Designing an antibody against DndE

An arginine sits in a loop of the DNA sulfur modification protein DndE, between a lysine and a valine. Its long side chain offers both a surface to pack against and a positively charged tip that donates hydrogen bonds. Our binder, an antibody Fv, is modelled against this loop and the neighboring helices. Nothing here has been made or tested: structures and binding effects alike are predictions.

Target: MERVKLTSTARNQLATIKRRTGIEHNNAICRHALCISLANPSVPPDENFAFAGGLEIDWRTLTGGQDDLYTNLLIVRLLSEGKRVSEDAIRQAFLQHVHRGLSYLVSRREEDLLAELASTLAHTV

Starting antibody: VH: DVQLQESGPSLVKPSQTLSLTCSVTGDSKTYDEWSWIRKFPGNRLEYMGYVLRFDLTIYNPSLKSRISITRDTSKNQYYLDLNSVTTEDTATYYCANNDLEYWGQGTLVTVSA VL: DIVLTQSPATLSVTPGNSVSLSCRASQSVGNNLHWYQQKSHESPRLLIKYASTLLSGIPSRFRGRGRGTRFRLSINSVETEDFGMYFCQQDYIQLATFGGGTKLEIK

Predicted starting complex, target first:
Amino acid sequence: MERVKLTSTARNQLATIKRRTGIEHNNAICRHALCISLANPSVPPDENFAFAGGLEIDWRTLTGGQDDLYTNLLIVRLLSEGKRVSEDAIRQAFLQHVHRGLSYLVSRREEDLLAELASTLAHTV
Amino acid sequence: DVQLQESGPSLVKPSQTLSLTCSVTGDSKTYDEWSWIRKFPGNRLEYMGYVLRFDLTIYNPSLKSRISITRDTSKNQYYLDLNSVTTEDTATYYCANNDLEYWGQGTLVTVSA
Amino acid sequence: DIVLTQSPATLSVTPGNSVSLSCRASQSVGNNLHWYQQKSHESPRLLIKYASTLLSGIPSRFRGRGRGTRFRLSINSVETEDFGMYFCQQDYIQLATFGGGTKLEIK
């Protein structure tokens, strides 16, 4: 998996989160959103994603150089759900989880959002 | 593009181990997951199993006591071993990526005395 | 295991006519249903992925529809190069499975 696409909705959600938090980089917010969604035991909804007007990001850029870590998190999640693992399946799991995570973050109150993102950044440093 | 080619014996005796090699060339750096599929006489396709990164494997339960899929990433080669074959294992064997988009040309393996 | 049942087993058609092939899954696979063409002595060729997405280089006369347990492949105005075997394949659960195939032959 070399490049990933995000929807226009996700692009707008990222802009909102950046404005509320002052975090400068889409990739850091995407990593947090991904981890929040992966920690949620419910299976994210099966959606058809439309990418017109969205973003395209190198996987290595999105993961902050931790390609294997994040790819392996998605693989473990698929295996735990009894799902098949393939490049397309990993890519679809990424889309489902990152979009669910971004929707969660956007729905948080501003003070709660800053606290949650600060906690995650402290663990990743 | 990725290119796959199966190699190995075309004739195997019953009770022996069928051993096949899949050689992968071209732009394969994005594909860490590889599958083996076979087609029986009569056009029935059977998914045999796949290997993931770190040598994790998923096998068809009907084969799991007999099948082994392994890899050598330094050679870009992927291996199928099928133990204790019978004439019912006569088929054309394919390797493919796990998305089943890129397939080898296939190799016919006949199991007979 | 998810069983895929394809019908009809054989479909005879005159070139220029349109056909529709059916695939039924024993349980829901969402849109994780893919269509392959295999001609004699060739490897399977992926035509349509995720029920309806046509792969690059596949003629627009091919069309896929469906979700859940019922899927169809349509070929508008069949051409002579279209004759051969057609398989559906699901990859929703860990083990992928194939349908039994439909043979498209000249009438």
């Amino acid at each position: 998996m070399e490049r990933v696409k995000l929807t226009s909705t996700a692009r707008n959600q990222l802009a909102t989160i950046k404005r509320r938090t002052g975090i400068e980089h889409n990739n850091a917010i995407c990593r947090h959103a991904l981890c929040i969604s992966l920690a949620n035991p419910s299976v994210p909804p099966d959606e058809n994603f439309a990418f017109a007007g969205g973003l395209e990001i190198d996987w290595r850029t999105l993961t902050g150089g931790q390609d294997d870590l994040y790819t392996n998190l998605l693989i473990v999640r698929l295996l735990s759900e009894g799902k098949r693992v393939s490049e397309d399946a990993i890519r679809q799991a990424f889309l489902q989880h990152v979009h669910r995570g971004l929707s969660y973050l956007v729905s948080r109150r501003e003070e709660d959002l800053l606290a949650e993102l600060a906690s995650t950044l402290a663990h990743t440093v | 593009d990725v290119q796959l080619q199966e190699s190995g014996p075309s004739l195997v005796k019953p009770s022996q181990t069928l051993s096949l090699t899949c050689s992968v060339t071209g732009d394969s750096k994005t594909y860490d997951e590889w599958s083996w599929i076979r087609k029986f006489p009569g056009n029935r396709l059977e998914y045999m199993g796949y290997v993931l990164r770190f040598d994790l494997t998923i096998y068809n339960p009907s084969l799991k006591s007999r099948i082994s899929i392994t890899r050598d990433t330094s050679k870009n080669q992927y291996y199928l071993d099928l133990n204790s074959v019978t004439t019912e294992d006569t088929a054309t064997y394919y390797c493919a990526n796990n998305d089943l988009e890129y397939w080898g040309q296939g190799t016919l393996v006949t199991v007979s005395a | 295991d998810i069983v895929l049942t394809q019908s009809p087993a054989t479909l005879s058609v005159t070139p220029g006519n349109s056909v529709s092939l059916s695939c039924r899954a024993s349980q829901s696979v969402g849109n994780n249903l893919h269509w392959y063409q295999q001609k004699s002595h060739e490897s399977p060729r992926l035509l349509i992925k995720y029920a309806s997405t046509l792969l690059s280089g596949i003629p627009s006369r091919f069309r896929g529809r469906g979700r859940g347990t019922r899927f169809r492949l349509s070929i508008n105005s069949v051409e002579t190069e279209d004759f051969g075997m057609y398989f559906c394949q699901q990859d929703y659960i860990q083990l992928a499975t194939f349908g039994g195939g439909t043979k498209l032959e000249i009438k």

Numbering runs sequentially along each chain. That arginine is the target's Arg84, initially surrounded by heavy-chain Tyr47, Tyr50 and Asn98 and light-chain Asp91 and Ala96. Each candidate is compared with the parent, the best design so far.

How does heavy-chain N98H with light-chain I93R/Q94N change binding? It is predicted to erode it. In the parent, heavy-chain Asn98 hydrogen-bonds to the target's Arg84 and Val85, light-chain Gln94 pairs backbones with the target's Gly82, and light-chain Ile93 only grazes the loop. The candidate has no reliable placement, so its own contacts are unknown.

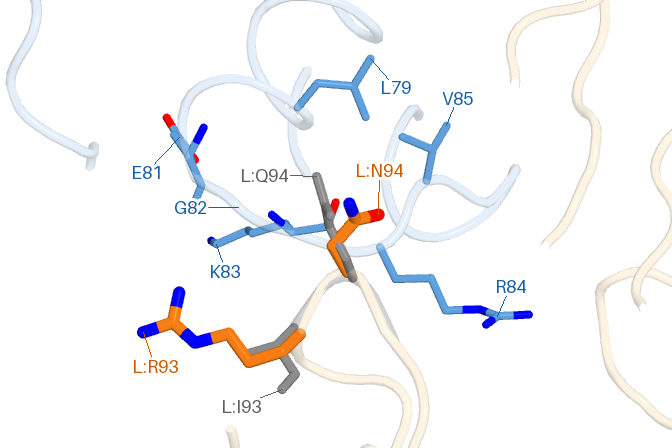
Light-chain I93R/Q94N near the target's Gly82, Lys83 and Arg84, with old side chains gray, new ones orange and target residues blue. Dashes in these pictures mark polar contacts in a single prediction; the description keeps to bonds found in a majority of the models.

Does heavy-chain R53G with light-chain G30D/Y92D give better affinity? No, modelled affinity is poorer, and the pose is uncertain. Glycine cannot keep heavy-chain Arg53's salt bridge to the target's Asp68 or its packing on Ile75. The light chain also loses the ring lying against the target's Lys83 and gains an acid near Asp46. Any of these could contribute.

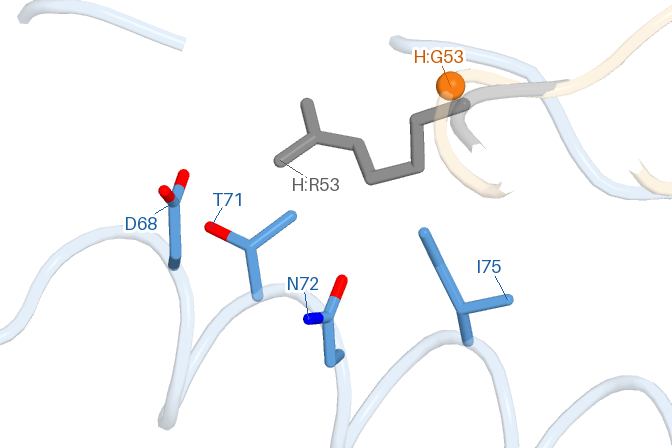
Heavy-chain R53G, laid onto the parent's pose, beside the target's Asp68 and Ile75.

If our budget covers only improved binders, does heavy-chain N98H with light-chain I93R qualify? It doesn't; predicted binding goes down. This is the first candidate with light-chain Gln94 left alone, and it still finds no convincing pose. The remaining pair is enough to hurt this parent, though we can't separate their effects.

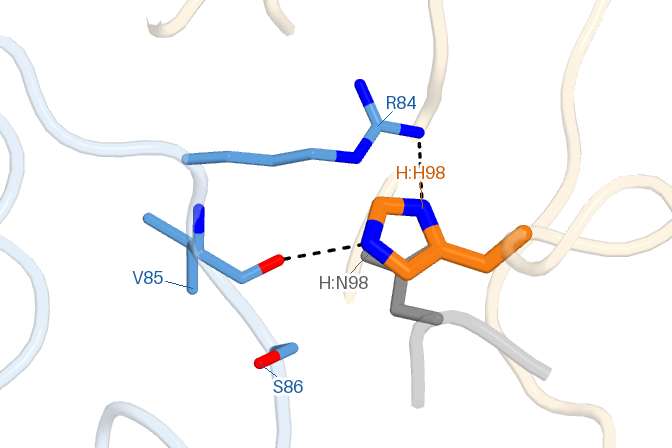
Heavy-chain N98H beside the target's Arg84, Val85 and Ser86.

What does heavy-chain Y50H/L52I with light-chain Y50F do to binding? The prediction is weaker binding, without a dependable pose. Heavy-chain Tyr50 packs on the target's Arg84 and hydrogen-bonds to the Val85 backbone, which the shorter histidine may not reach. Heavy-chain Leu52 rests on that same valine and light-chain Tyr50 on the target's Asp88, so three contacts change at once.

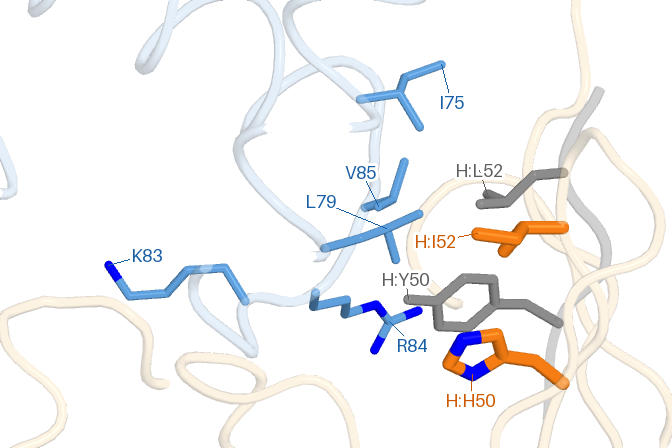
Heavy-chain Y50H/L52I near the target's Ile75, Arg84 and Val85.

Is affinity better with heavy-chain Y50M and light-chain G30P? No, it is computed to be poorer, and the antibody's position is unresolved. Methionine lacks both the ring and the hydroxyl of heavy-chain Tyr50. That suggests the tyrosine matters, although proline could also strain the light-chain loop near the target's Asp46.

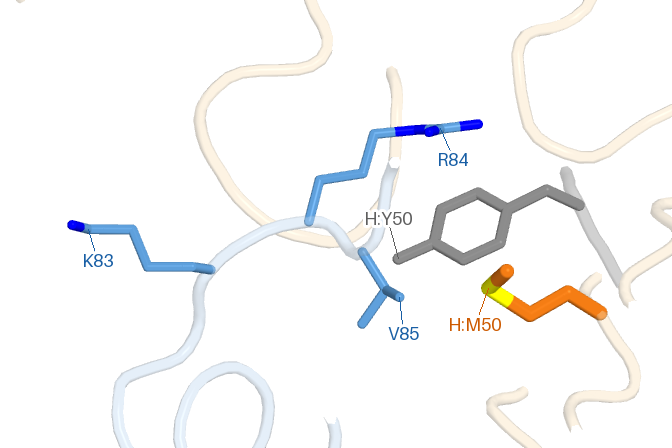
Heavy-chain Y50M beside the target's Lys83, Arg84 and Val85.

Does heavy-chain N98T with light-chain D91E earn a place in the budget? It doesn't; expected binding falls. Both original residues touch the target's Arg84. Threonine adds a branch and glutamate adds length, which may disturb the fit, but there is no trustworthy pose to confirm it.

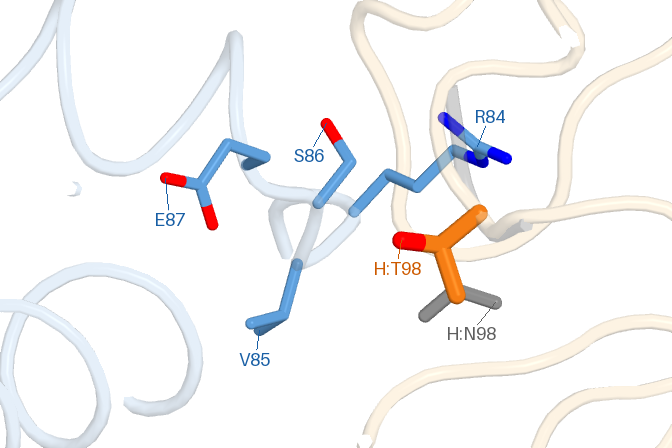
Heavy-chain N98T near the target's Arg84, Val85 and Ser86.

How does binding respond to heavy-chain L52F with light-chain N32W/Q94N? It gets a large predicted boost, and this candidate becomes the parent. Where heavy-chain Leu52 packed only on the target's Val85, phenylalanine also covers Ser86 and Ile90. Light-chain Asn32 had no steady contact, whereas tryptophan lies against the target's Asp88, Ala89 and Gln92. Light-chain Asn94 keeps the bond to the target's Gly82 and adds one to the Lys83 backbone.

The pose shifts too. Heavy-chain Arg53 trades the target's Asp68 for Glu87, heavy-chain Glu33 forms a salt bridge with the target's Arg84, and heavy-chain Asn98 loses its hold. The larger rings plausibly help by burying more surface, but no single substitution can claim the gain.

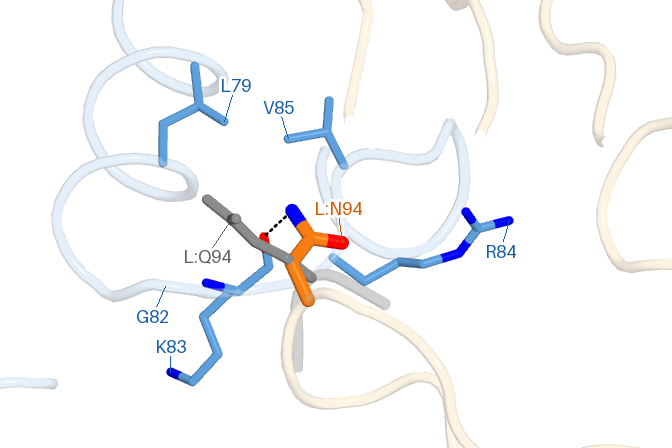
Light-chain Q94N beside the target's Gly82, Lys83 and Arg84.

Does heavy-chain N98H with light-chain G30E/D91S beat this parent's affinity? Yes, modelled affinity is better, and all three carry forward. Heavy-chain His98 restores a backbone hydrogen bond to the target's Arg84 and packs on Ser86. Light-chain Ser91 gives up a salt bridge to that arginine, while light-chain Glu30 packs on the target's Asp46 despite their like charges. Histidine appeared in two earlier losers, so its effect may depend on the pose and accompanying substitutions.

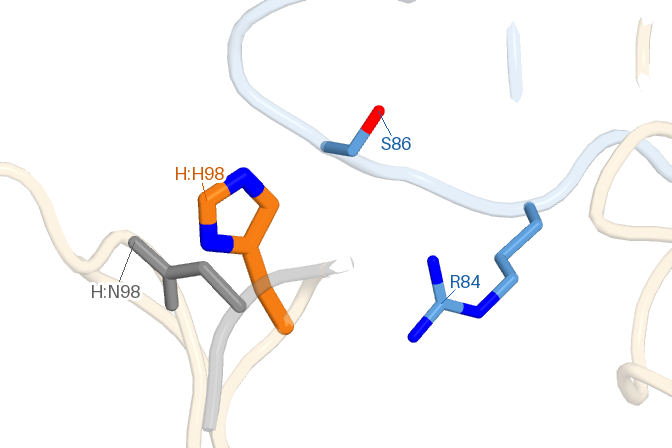
Heavy-chain N98H beside the target's Arg84 and Ser86.

Would heavy-chain T57I with light-chain Y92L be worth paying for? It would; predicted binding goes up, making this the new parent. Light-chain Leu92 packs on the target's Lys83 and pairs backbones with Arg84, just as tyrosine did. Heavy-chain position 57 makes no steady contact before or after. The contacts don't explain this gain.

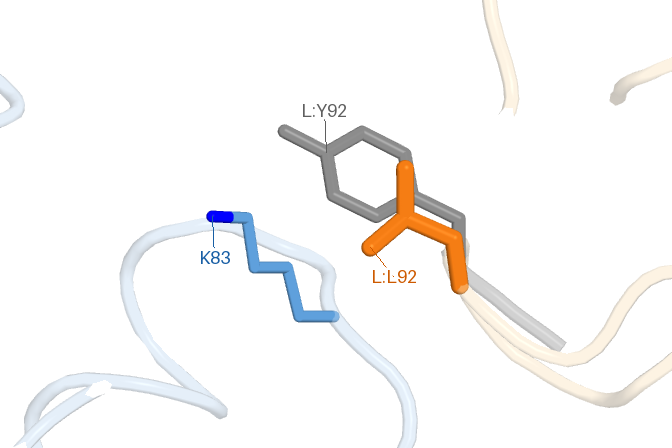
Light-chain Y92L beside the target's Lys83.

What effect does heavy-chain E33S with light-chain I93R/L95P have? It leaves computed binding about as is, so the parent stays. Light-chain Arg93 reaches the target's Glu81 backbone and packs on Gly82, where isoleucine only brushed the loop. The other two positions, including heavy-chain Glu33 by now, make no steady contact. Elsewhere, a little packing is gained and a little lost.

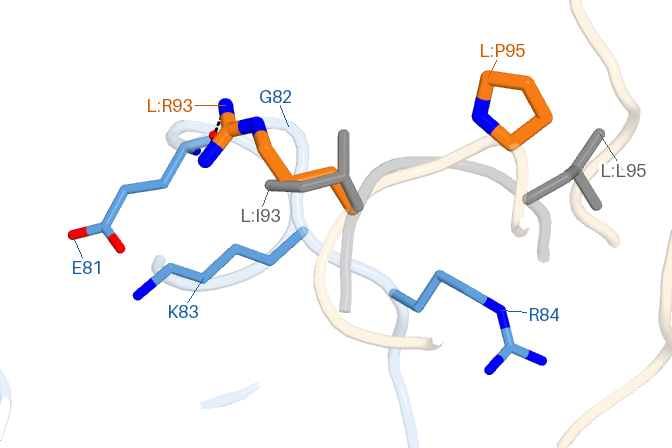
Light-chain I93R/L95P near the target's Glu81, Gly82 and Lys83.

Does heavy-chain F52D with light-chain L92F/A96K improve affinity? No, predicted affinity is far poorer, with no credible pose. In the parent, heavy-chain Phe52 covers the target's Ile75, Val85, Ser86 and Ile90, a mostly greasy patch ill suited to aspartate. On the light chain, lysine brings positive charge near the target's Arg84, and phenylalanine replaces the leucine on Lys83. The two new charges are likely, though unproven, culprits.

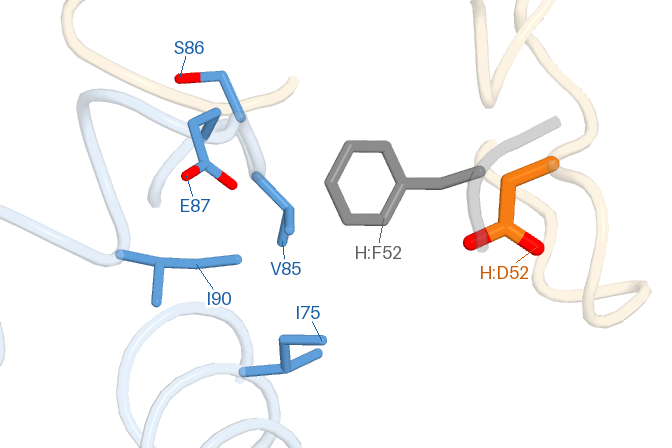
Heavy-chain F52D, laid onto the parent's pose, near the target's Ile75, Val85 and Ile90.

Does heavy-chain H98G with light-chain E30I/N94Q make the cut? It doesn't; expected binding is flat, and we keep the parent. Glycine loses all of heavy-chain His98's contacts with the target loop. Light-chain Ile30 packs on the target's Asp46 without the charge repulsion, and light-chain Gln94 adds packing on the target's Lys83 and Arg84. These changes may cancel, or the histidine may matter less than its contacts suggest.

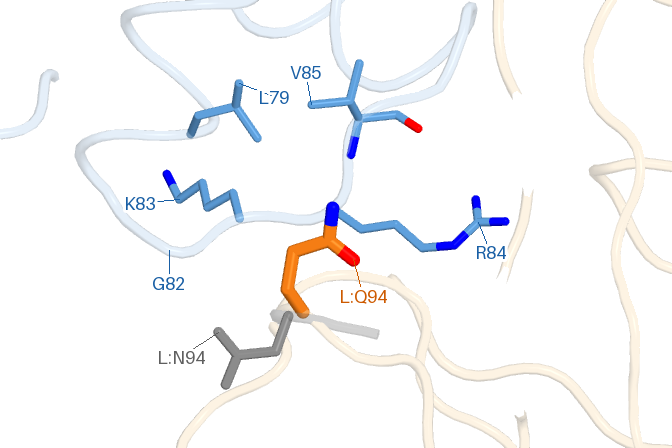
Light-chain N94Q beside the target's Gly82, Lys83 and Arg84.

How does heavy-chain F52S/F54Y with light-chain I93M alter binding? The model says it weakens. Heavy-chain Ser52 makes no steady contact, and heavy-chain Tyr54 takes over the target's Ile75, Val85 and Ile90, leaving Asp68, Thr71 and Asn72, which Phe54 had covered. Light-chain Met93 adds packing on the target's Gly82. One ring apparently cannot do the work of two.

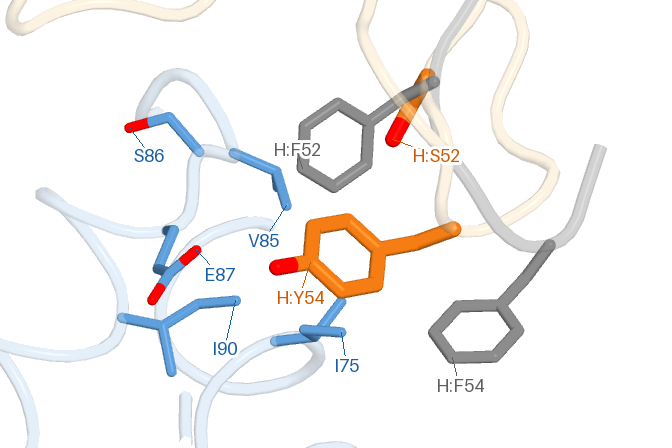
Heavy-chain F52S/F54Y near the target's Ile75, Val85 and Ile90, with the parent laid onto the new pose.

Is affinity any better with heavy-chain I58V and light-chain I93R? No, it is predicted to be about equal, and neither is kept. Heavy-chain position 58 only skims the target's Leu79 either way. Light-chain Arg93 again bonds to the target's Glu81 backbone without an evident payoff.

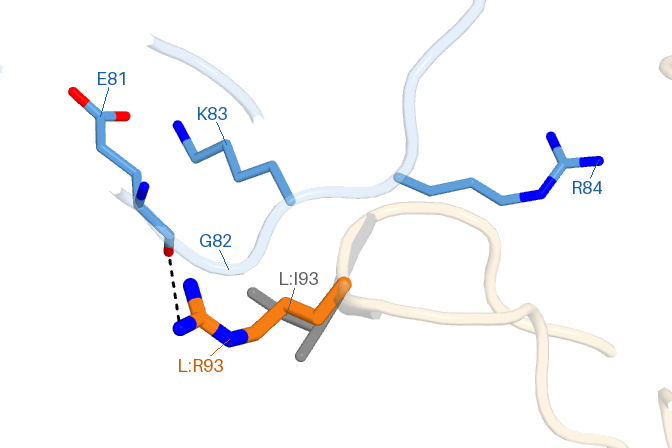
Light-chain I93R beside the target's Glu81 and Gly82.

The best design carries heavy-chain L52F/T57I/N98H and light-chain G30E/N32W/D91S/Y92L/Q94N. It has a confidently modelled interface and is predicted to bind far better than the starting antibody.

Final antibody: VH: DVQLQESGPSLVKPSQTLSLTCSVTGDSKTYDEWSWIRKFPGNRLEYMGYVFRFDLIIYNPSLKSRISITRDTSKNQYYLDLNSVTTEDTATYYCANHDLEYWGQGTLVTVSA VL: DIVLTQSPATLSVTPGNSVSLSCRASQSVENWLHWYQQKSHESPRLLIKYASTLLSGIPSRFRGRGRGTRFRLSINSVETEDFGMYFCQQSLINLATFGGGTKLEIK

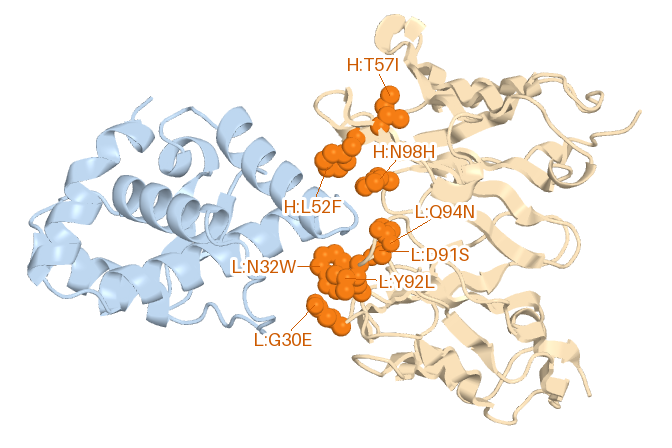
The final complex, with the target pale blue, the antibody pale orange and side chains that differ from the start as orange spheres.

The predictions favor a binder that hydrogen-bonds to the target's Gly82–Val85 loop and packs large rings on the surfaces beside it. Heavy-chain Tyr47, Tyr50 and His98 surround the target's Arg84, though the histidine appears replaceable. Light-chain Leu92 and Asn94 pair with the loop through their backbones, and glutamine can also serve at 94.

Aromatics suit heavy-chain 52, over the target's Ile75, Val85 and Ile90; heavy-chain 54, along the Asp68–Ile75 stretch; and light-chain 32, against the target's Asp88 and Ala89. At the edges, heavy-chain Arg53 and light-chain Arg67 meet the target's Glu87 and Asp46. With the caveat that substitutions came in groups, the predictions argue against a small polar or charged residue at heavy-chain 52, replacing heavy-chain Tyr50, or putting lysine at light-chain 96, next to the target's Arg84.